Side-chain swaps in a minibinder against a Flavobacteriales transcriptional repressor

The target was a transcriptional repressor from a Flavobacteriales bacterium.

Target sequence: MSLAKEILKSNGLKLTENRRVILNQFISTEYALSYSDINSMIKRKLDKVTVYRTLKSFEESGIIHEVVDGGSQVKYALCNSNSCSSEHHNDTHIHFKCNDCEKTYCIDDIMIPRIKLPSQFQQESQSVFIQGKCEKCKTAI

Starting 66-residue binder: MERYEYEVNGHKLIVEVDKEKQYVKIFWKGVSIYSDIDDDGLVLAILTDKKGKEIQVKFKVPLENQ

The two are predicted to dock like this:
């Protein structure tokens, strides 16, 4: 069974080999991936335009979302079904960056308190960025 | 799998097309790079040689009939 094939179909995207290969990398990886990460992890040498268009297509379909972690490259992470709806204007994301290995994780199980803004401001989204040590790095000898 | 020869901006490309899986494999200067084909048969790619030189290529491949 191909989880990548199921995800592409359920999000209205035609199955192509390059889409399958890239999506499998997100499925198998617990942290956010940049273009450089994808290029180094996938043994097939993909051209930049193919990778860029694939990531944009996945983002527009709600398969992946952008992760901003202060690094030099944009990173992306696989969405769970409840956090990346194109119809959720107030979606909340918690991103955790490990300062030792530079990997950034999405944390989905934590409620972020609602913030009451002054009336002249209208909130459209909220994100929380946390830095520290991930499980592997905090236990490394 | 069908094989085509193209010349784009003075660069010779050998292109292998997989119509069922909808990708191409582009051979240029001894390297191979995989790229997508859009629904109209258009390929737009940035090719990088072993020295890091990049070129942008745009060409059309046949999807059904020659």
């Amino acid at each position: 069974m191909s989880l990548a094939k199921e995800i592409l179909k359920s999000n209205g995207l035609k199955l192509t080999e390059n889409r399958r290969v890239i999506l499998n990398q997100f499925i198998s990886t617990e942290y956010a991936l940049s273009y450089s990460d994808i290029n180094s992890m996938i043994k097939r040498k993909l051209d930049k335009v193919t990778v860029y268009r694939t990531l944009k297509s996945f983002e527009e379909s709600g398969i992946i979302h952008e992760v901003v972690d202060g690094g030099s490259q944009v990173k992306y992470a696989l969405c769970n079904s409840n956090s990346c709806s194109s119809e959720h204007h107030n979606d909340t994301h918690i991103h955790f960056k490990c300062n030792d290995c530079e990997k950034t994780y999405c944390i989905d199980d934590i409620m972020i308190p609602r913030i009451k803004l002054p009336s002249q401001f209208q909130q459209e989204s909220q994100s929380v960025f946390i830095q520290g040590k991930c499980e592997k790095c905090k236990t490394a000898i | 799998m069908e094989r085509y020869e193209y010349e784009v901006n003075g660069h010779k490309l050998i292109v292998e097309v997989d119509k069922e899986k909808q990708y191409v494999k582009i051979f240029w200067k001894g390297v191979s790079i995989y790229s997508d084909i859009d629904d109209d048969g258009l390929v737009l790619a940035i090719l990088t040689d072993k020295k890091g030189k990049e070129i942008q290529v745009k060409f059309k491949v046949p999807l059904e009939n020659q």

Nothing was tested at the bench, and all structures and effects on binding described here are computed predictions.

The first design combined S32K, I33W, L44Y and E54D. In the starting binder, Ser32 grazed target Lys45, Ile33 lay against target Lys45, Leu46 and Asp47, Leu44 rested on target Val49, and Glu54 formed a salt bridge with target Lys48. The design outperformed the start in silico and became the parent. All four positions kept their partners, Tyr44 also reached target Arg53, and binder Val31 met target Lys45, although binder Ser35 lost its hydrogen bond to target Thr50. The larger aromatic side chains may have covered more surface, but no swap was isolated.

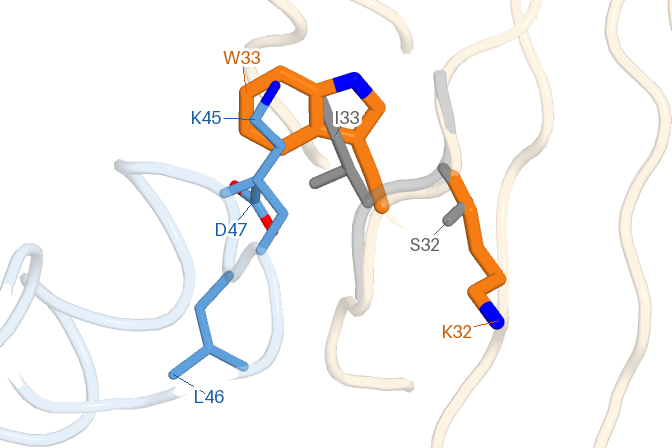
I33W and S32K near target Lys45, Leu46 and Asp47, with old side chains gray, new ones orange and target residues blue. In every panel, a dashed line is a polar contact in that particular model; the discussion ignores those that don't recur across predictions.

Y23S and D54E replaced a tyrosine lying against target Glu17 and an aspartate paired with target Lys48. The predicted effect was neutral, and the parent was retained. Ser23 only brushed target Glu17 and Asn18, Glu54 kept the salt bridge, and binder Gln22 gained contact with target Thr16. The ring at position 23 thus appeared dispensable.

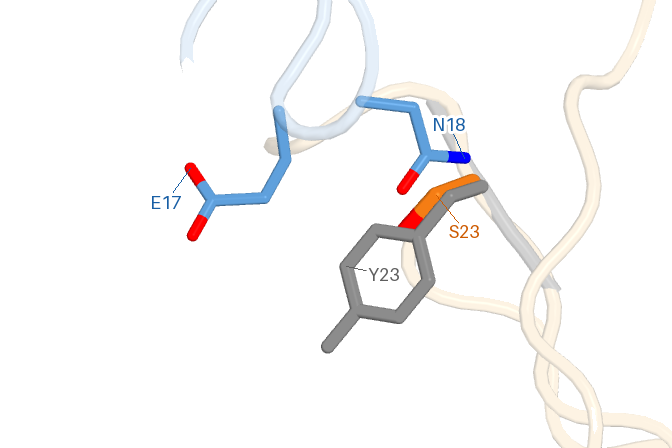
Y23S beside target Glu17 and Asn18.

Next came Y34V, A45S and D54E. Binder Tyr34 had rested on target Arg44 while making backbone hydrogen bonds with target Lys45 and Asp47; Ala45 touched target Asp47, and Asp54 paired with target Lys48. This design was a far poorer predicted binder, with no reliable placement on the target. Since Glu54 had been tolerated before, suspicion fell on the lost ring at 34 or the added hydroxyl at 45.

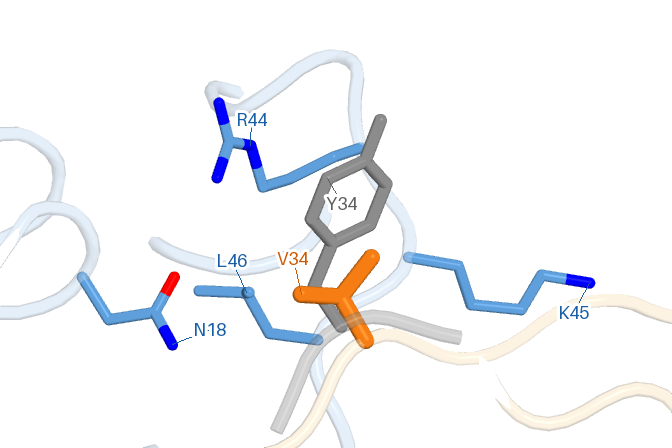
Y34V with target Asn18, Arg44, Lys45 and Leu46.

K32D and S35K altered two residues on the same binder strand. Lys32 had skimmed target Lys45, whereas Ser35 made a backbone hydrogen bond to target Asn18 and another hydrogen bond to target Asp47. By the model, the design was much less likely to bind, and its position was unresolved. Lysine might complement an aspartate in charge, but it was perhaps too long for the space serine occupied.

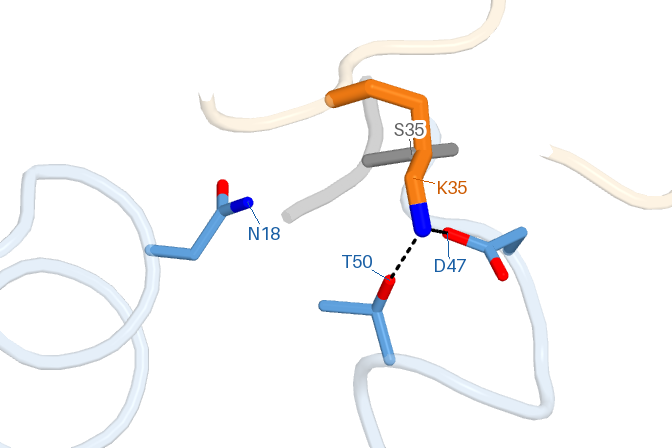
S35K among target Asn18, Asp47 and Thr50.

Another design carried K21E, Y34R, D39G and A45F. In the parent, Lys21 bonded backbone to backbone with target Glu17, Tyr34 lay along target Arg44 to Asp47, Asp39 formed a salt bridge with target Lys14, and Ala45 touched target Asp47. The predicted effect was strongly negative, and no dependable complex emerged. Plausible causes included like charges placed near target Glu17 and Arg44, the deleted carboxylate and a bulky ring in place of alanine.

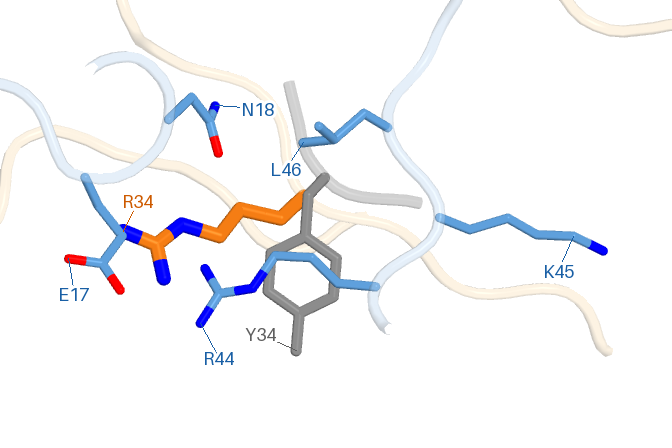
Y34R, laid onto the parent's pose, with target Glu17, Asn18, Arg44, Lys45 and Leu46.

W33D and Y44F changed the binder's tryptophan on target Lys45, Leu46 and Asp47 and its tyrosine on target Val49 and Arg53. The pair underperformed badly in silico, leaving the binding mode uncertain. Phenylalanine removed only a hydroxyl, so the likelier cause was aspartate, which traded a broad ring for a negative charge near target Asp47.

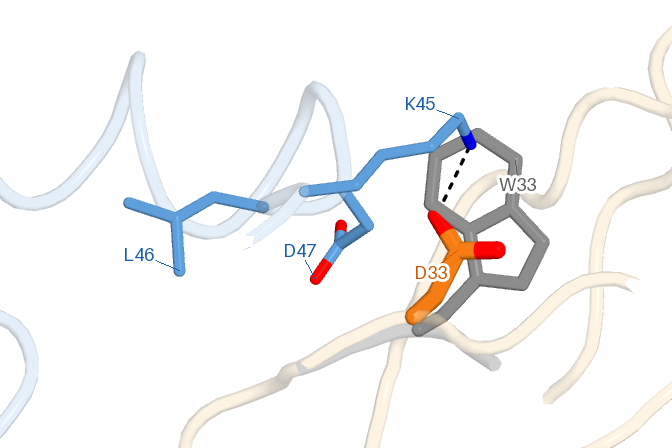
W33D next to target Lys45, Leu46 and Asp47.

K32R, D36E, Y44L and L47T were then applied together. Binder Asp36 had hydrogen-bonded to target Asn18 and, through a backbone bond, to target Thr50, which it also lay against. Tyr44 covered target Val49 and Arg53, while Lys32 and Leu47 lightly touched target Lys45 and Asp47, respectively. A much poorer predicted binder resulted, which the model could not place with confidence. Leu44 had been accommodated at the start, and the extra methylene of Glu36 may instead have spoiled a short polar fit.

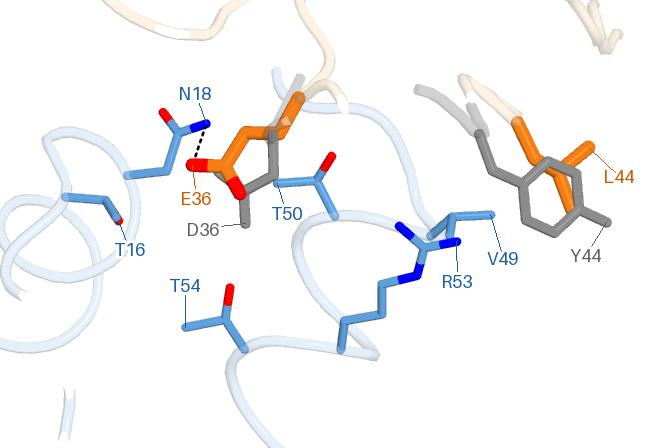
D36E and Y44L with target Thr16, Asn18, Val49, Thr50, Arg53 and Thr54.

The following design brought K19R, Y23S and I46M. Binder Lys19 had no lasting target contact, Tyr23 lay on target Glu17, and Ile46 rested against target Lys48 and Val49 with a backbone hydrogen bond to target Asp47. The model rated it more likely to bind, and it became the parent. Arg19 remained unengaged, Ser23 grazed target Glu17 and Asn18, and binder Gln22 gained target Thr16. Met46 kept the backbone bond and Lys48 contact but left Val49. Flexible methionine may have fitted more easily than branched isoleucine, though the contacts did not clearly explain the gain.

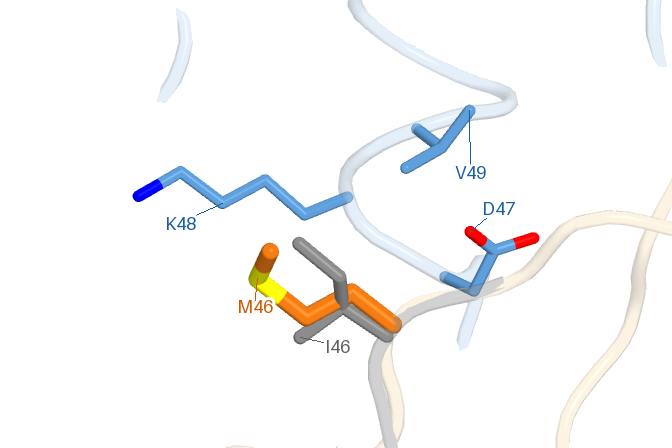
I46M beside target Asp47, Lys48 and Val49.

Y34W, Y44F and M46I acted on the binder residues lying against target Arg44, against Val49 and Arg53, and against Lys48, respectively. The design underperformed the parent in silico. Trp34 preserved both the Arg44 contact and the backbone bonds, and Ile46 regained target Val49, but Phe44 no longer reached target Arg53. That loss or the return to isoleucine could have been responsible. Position 34 could evidently hold another large aromatic residue without losing the modelled arrangement.

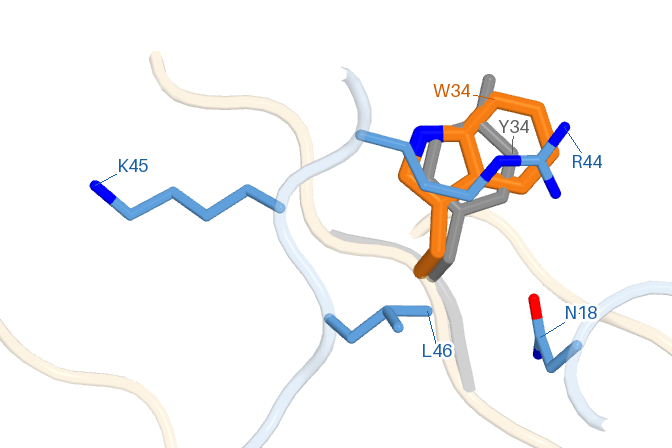
Y34W with target Asn18, Arg44, Lys45 and Leu46.

Y44M was paired with D54E. Binder Tyr44 had covered target Val49 and Arg53, while Asp54 had no persistent target contact in this parent. The predicted effect was negative. Met44 only skimmed target Asp47, Val49 and Arg53, although Glu54 restored the salt bridge with target Lys48 and binder Ser35 regained its bond to target Thr50. Added polar contacts therefore did not guarantee improvement, and the cost could not be assigned to either swap alone.

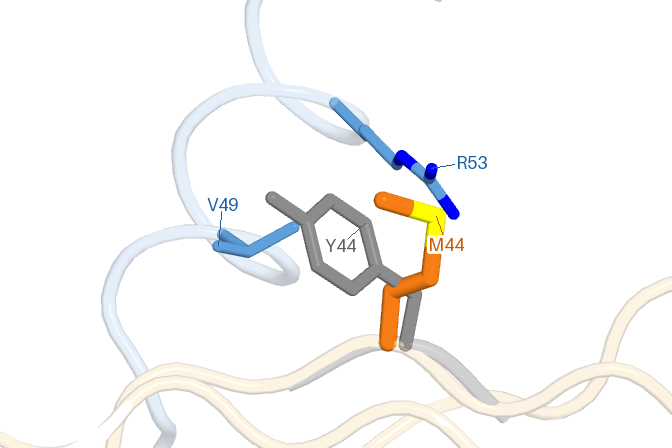
Y44M near target Val49 and Arg53.

K21P, Q22K, S35E and L47I followed. Binder Lys21 had touched target Glu17 and bonded to its backbone, and Gln22 had hydrogen-bonded to target Lys14 while contacting Thr16. Ser35 bridged target Asn18 and Asp47, and Leu47 grazed the latter. The design was far less likely to bind, by the model, and had no settled position. Proline lacks an amide hydrogen and constrains the backbone, while Lys22 and Glu35 would each face a like charge; any of these could have contributed.

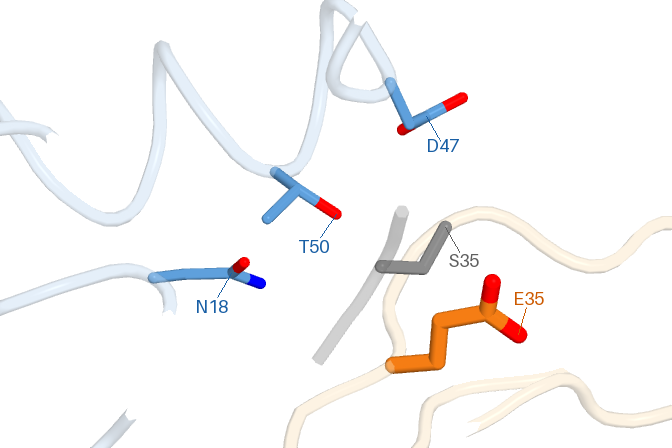
S35E among target Asn18, Asp47 and Thr50.

The swaps Q22E, Y34E, D36N and M46Y spanned the interface. The original binder residues engaged target Lys14 and Thr16 (Gln22), Arg44, Lys45 and Asp47 (Tyr34), Asn18 and Thr50 (Asp36), and Asp47 and Lys48 (Met46). In silico the design underperformed by a wide margin, yielding no trustworthy complex. Glutamates near target Lys14 and Arg44 were reasonable in charge, but perhaps could not offset the lost ring at 34, the neutralized Asp36 or the bulk at 46.

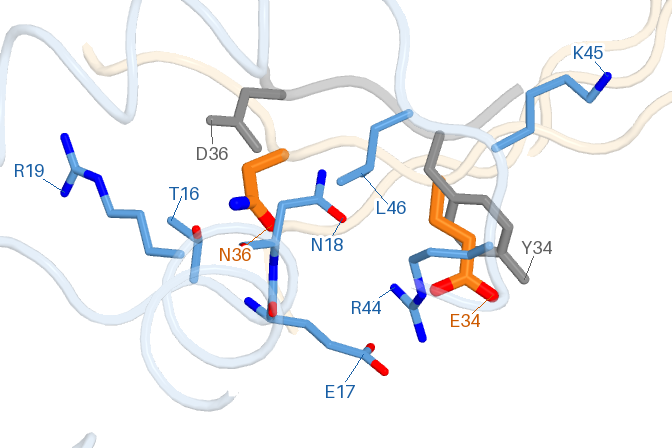
Y34E and D36N, laid onto the parent's pose, with target Thr16, Glu17, Asn18, Arg19, Arg44, Lys45 and Leu46.

W33V and Y34F changed the adjacent binder aromatics that together covered target Arg44 through Asp47. The result was a far poorer predicted binder whose placement was uncertain. Valine probably offered too little surface, although the starting design had managed with isoleucine, so the missing tyrosine hydroxyl could not be dismissed.

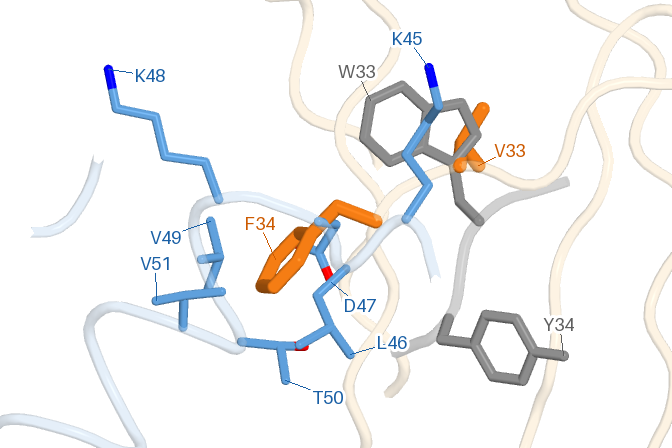
Y34F and W33V, laid onto the parent's pose, with the target stretch from Lys45 to Val51.

K32L, Y34L and S35D concerned the same strand, where Lys32 brushed target Lys45, Tyr34 rested on target Arg44, and Ser35 bonded to target Asn18 and Asp47. The predicted effect was severely negative, with no credible binding mode. Leucine lacks the flat face that a ring can present to arginine, and Asp35 may have repelled target Asp47.

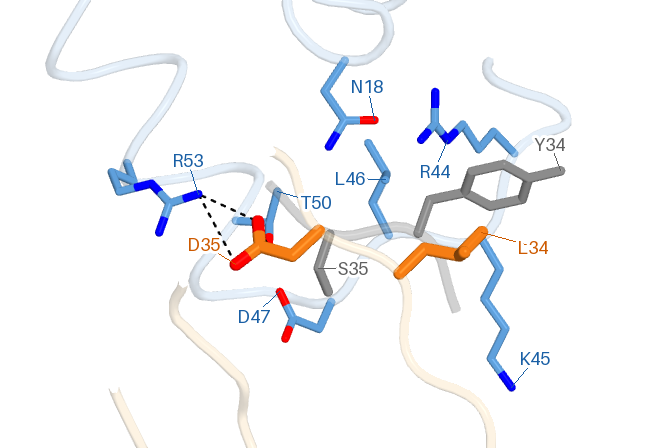
Y34L and S35D with target Asn18, Arg44, Lys45, Leu46, Asp47, Thr50 and Arg53.

K32S and Y44M replaced the binder lysine at the edge of target Lys45 and the tyrosine on target Val49 and Arg53. This combination was a better predicted binder and became the parent. Both new residues touched the target only lightly. Elsewhere, binder Ser23 gained hydrogen bonds to target Asn18 and Arg44, and binder Asp38 formed a salt bridge with target Arg53, while contacts of binder Gln22 with target Lys14 and binder Val31 with target Lys45 diminished. Because Y44M had fared poorly with D54E on the same parent, the accompanying swap mattered. Removing a positive charge near target Lys45 may have helped.

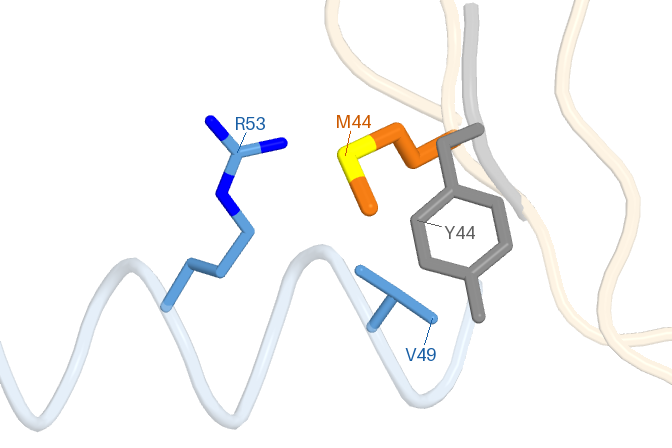
Y44M alongside target Val49 and Arg53.

S23T, M44F, A45E and T48I were made on this parent. Binder Ser23 had bonded to target Asn18 and Arg44, Met44 and Ala45 both skimmed target Asp47 and Val49, and Thr48 had no regular contact. The design was much less likely to bind according to the model, which found no convincing placement. Phe44 had been accommodated earlier, so Glu45 near target Asp47, or a branched Thr23 disturbing the serine's bonds, seemed more plausible causes.

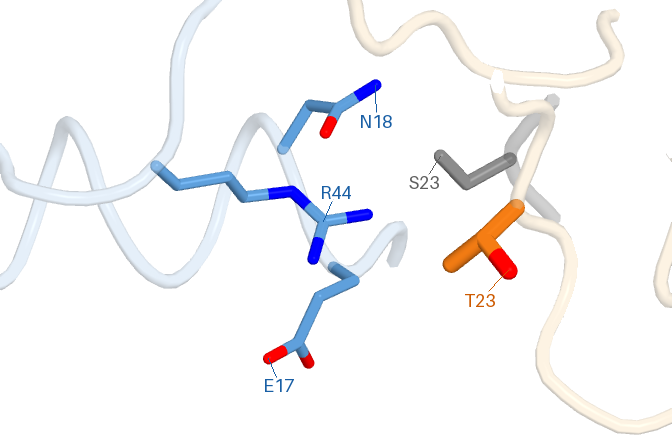
S23T, laid onto the parent's pose, with target Glu17, Asn18 and Arg44.

S32A, D39Q and A45I changed a serine grazing target Lys45, the aspartate paired with target Lys14, and the alanine beside target Asp47 and Val49. The design greatly underperformed in silico and could not be positioned reliably. Glutamine could not form the salt bridge, and isoleucine may have crowded the interface.

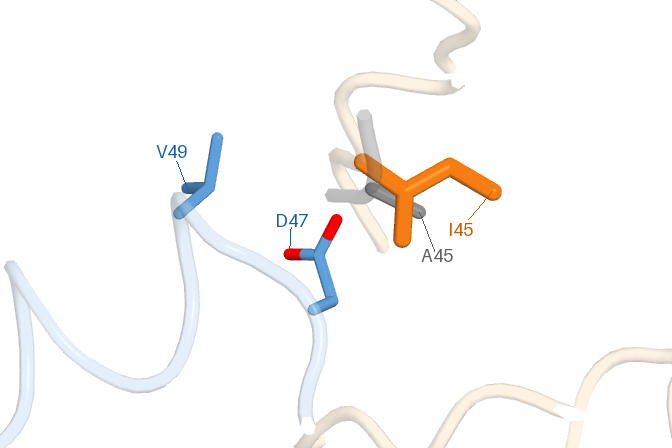
A45I next to target Asp47 and Val49.

The best design overall was the parent produced by K32S and Y44M. It differed from the start by K19R, Y23S, I33W, L44M, I46M and E54D, and was a far better predicted binder with a confidently modelled interface.

Final binder: MERYEYEVNGHKLIVEVDREKQSVKIFWKGVSWYSDIDDDGLVMAMLTDKKGKDIQVKFKVPLENQ

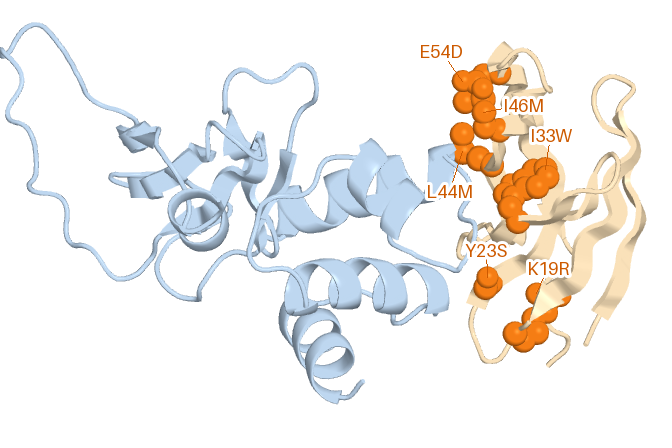
The final complex, with the target pale blue, the binder pale orange and side chains that differ from the start as orange spheres.

The predictions favored a binder strand, residues 33 to 35, laid along target Arg44 to Asp47, supported by backbone hydrogen bonds from binder positions 21, 34, 35, 36 and 46. The preferred side chains were a large hydrophobic residue at 33, tryptophan in the best design, and tyrosine at 34 against target Arg44. Small polar residues, binder Ser23, Ser35 and Asp36, suited the region around target Asn18 and Thr50. Binder Asp38, Asp39 and Asp54 met the positive charges of target Arg53, Lys14 and Lys48, respectively, and binder Gln22 also bonded to Lys14. Methionine suited binder position 46, and suited 44 when accompanied by Ser32.

The predictions disfavored designs with valine or aspartate at 33, a nonaromatic residue at 34, a charge at 35, any tested replacement of Asp36 or Asp39, or anything larger than alanine at 45. Because every swap was made in company, these cautions remained inferences from combinations.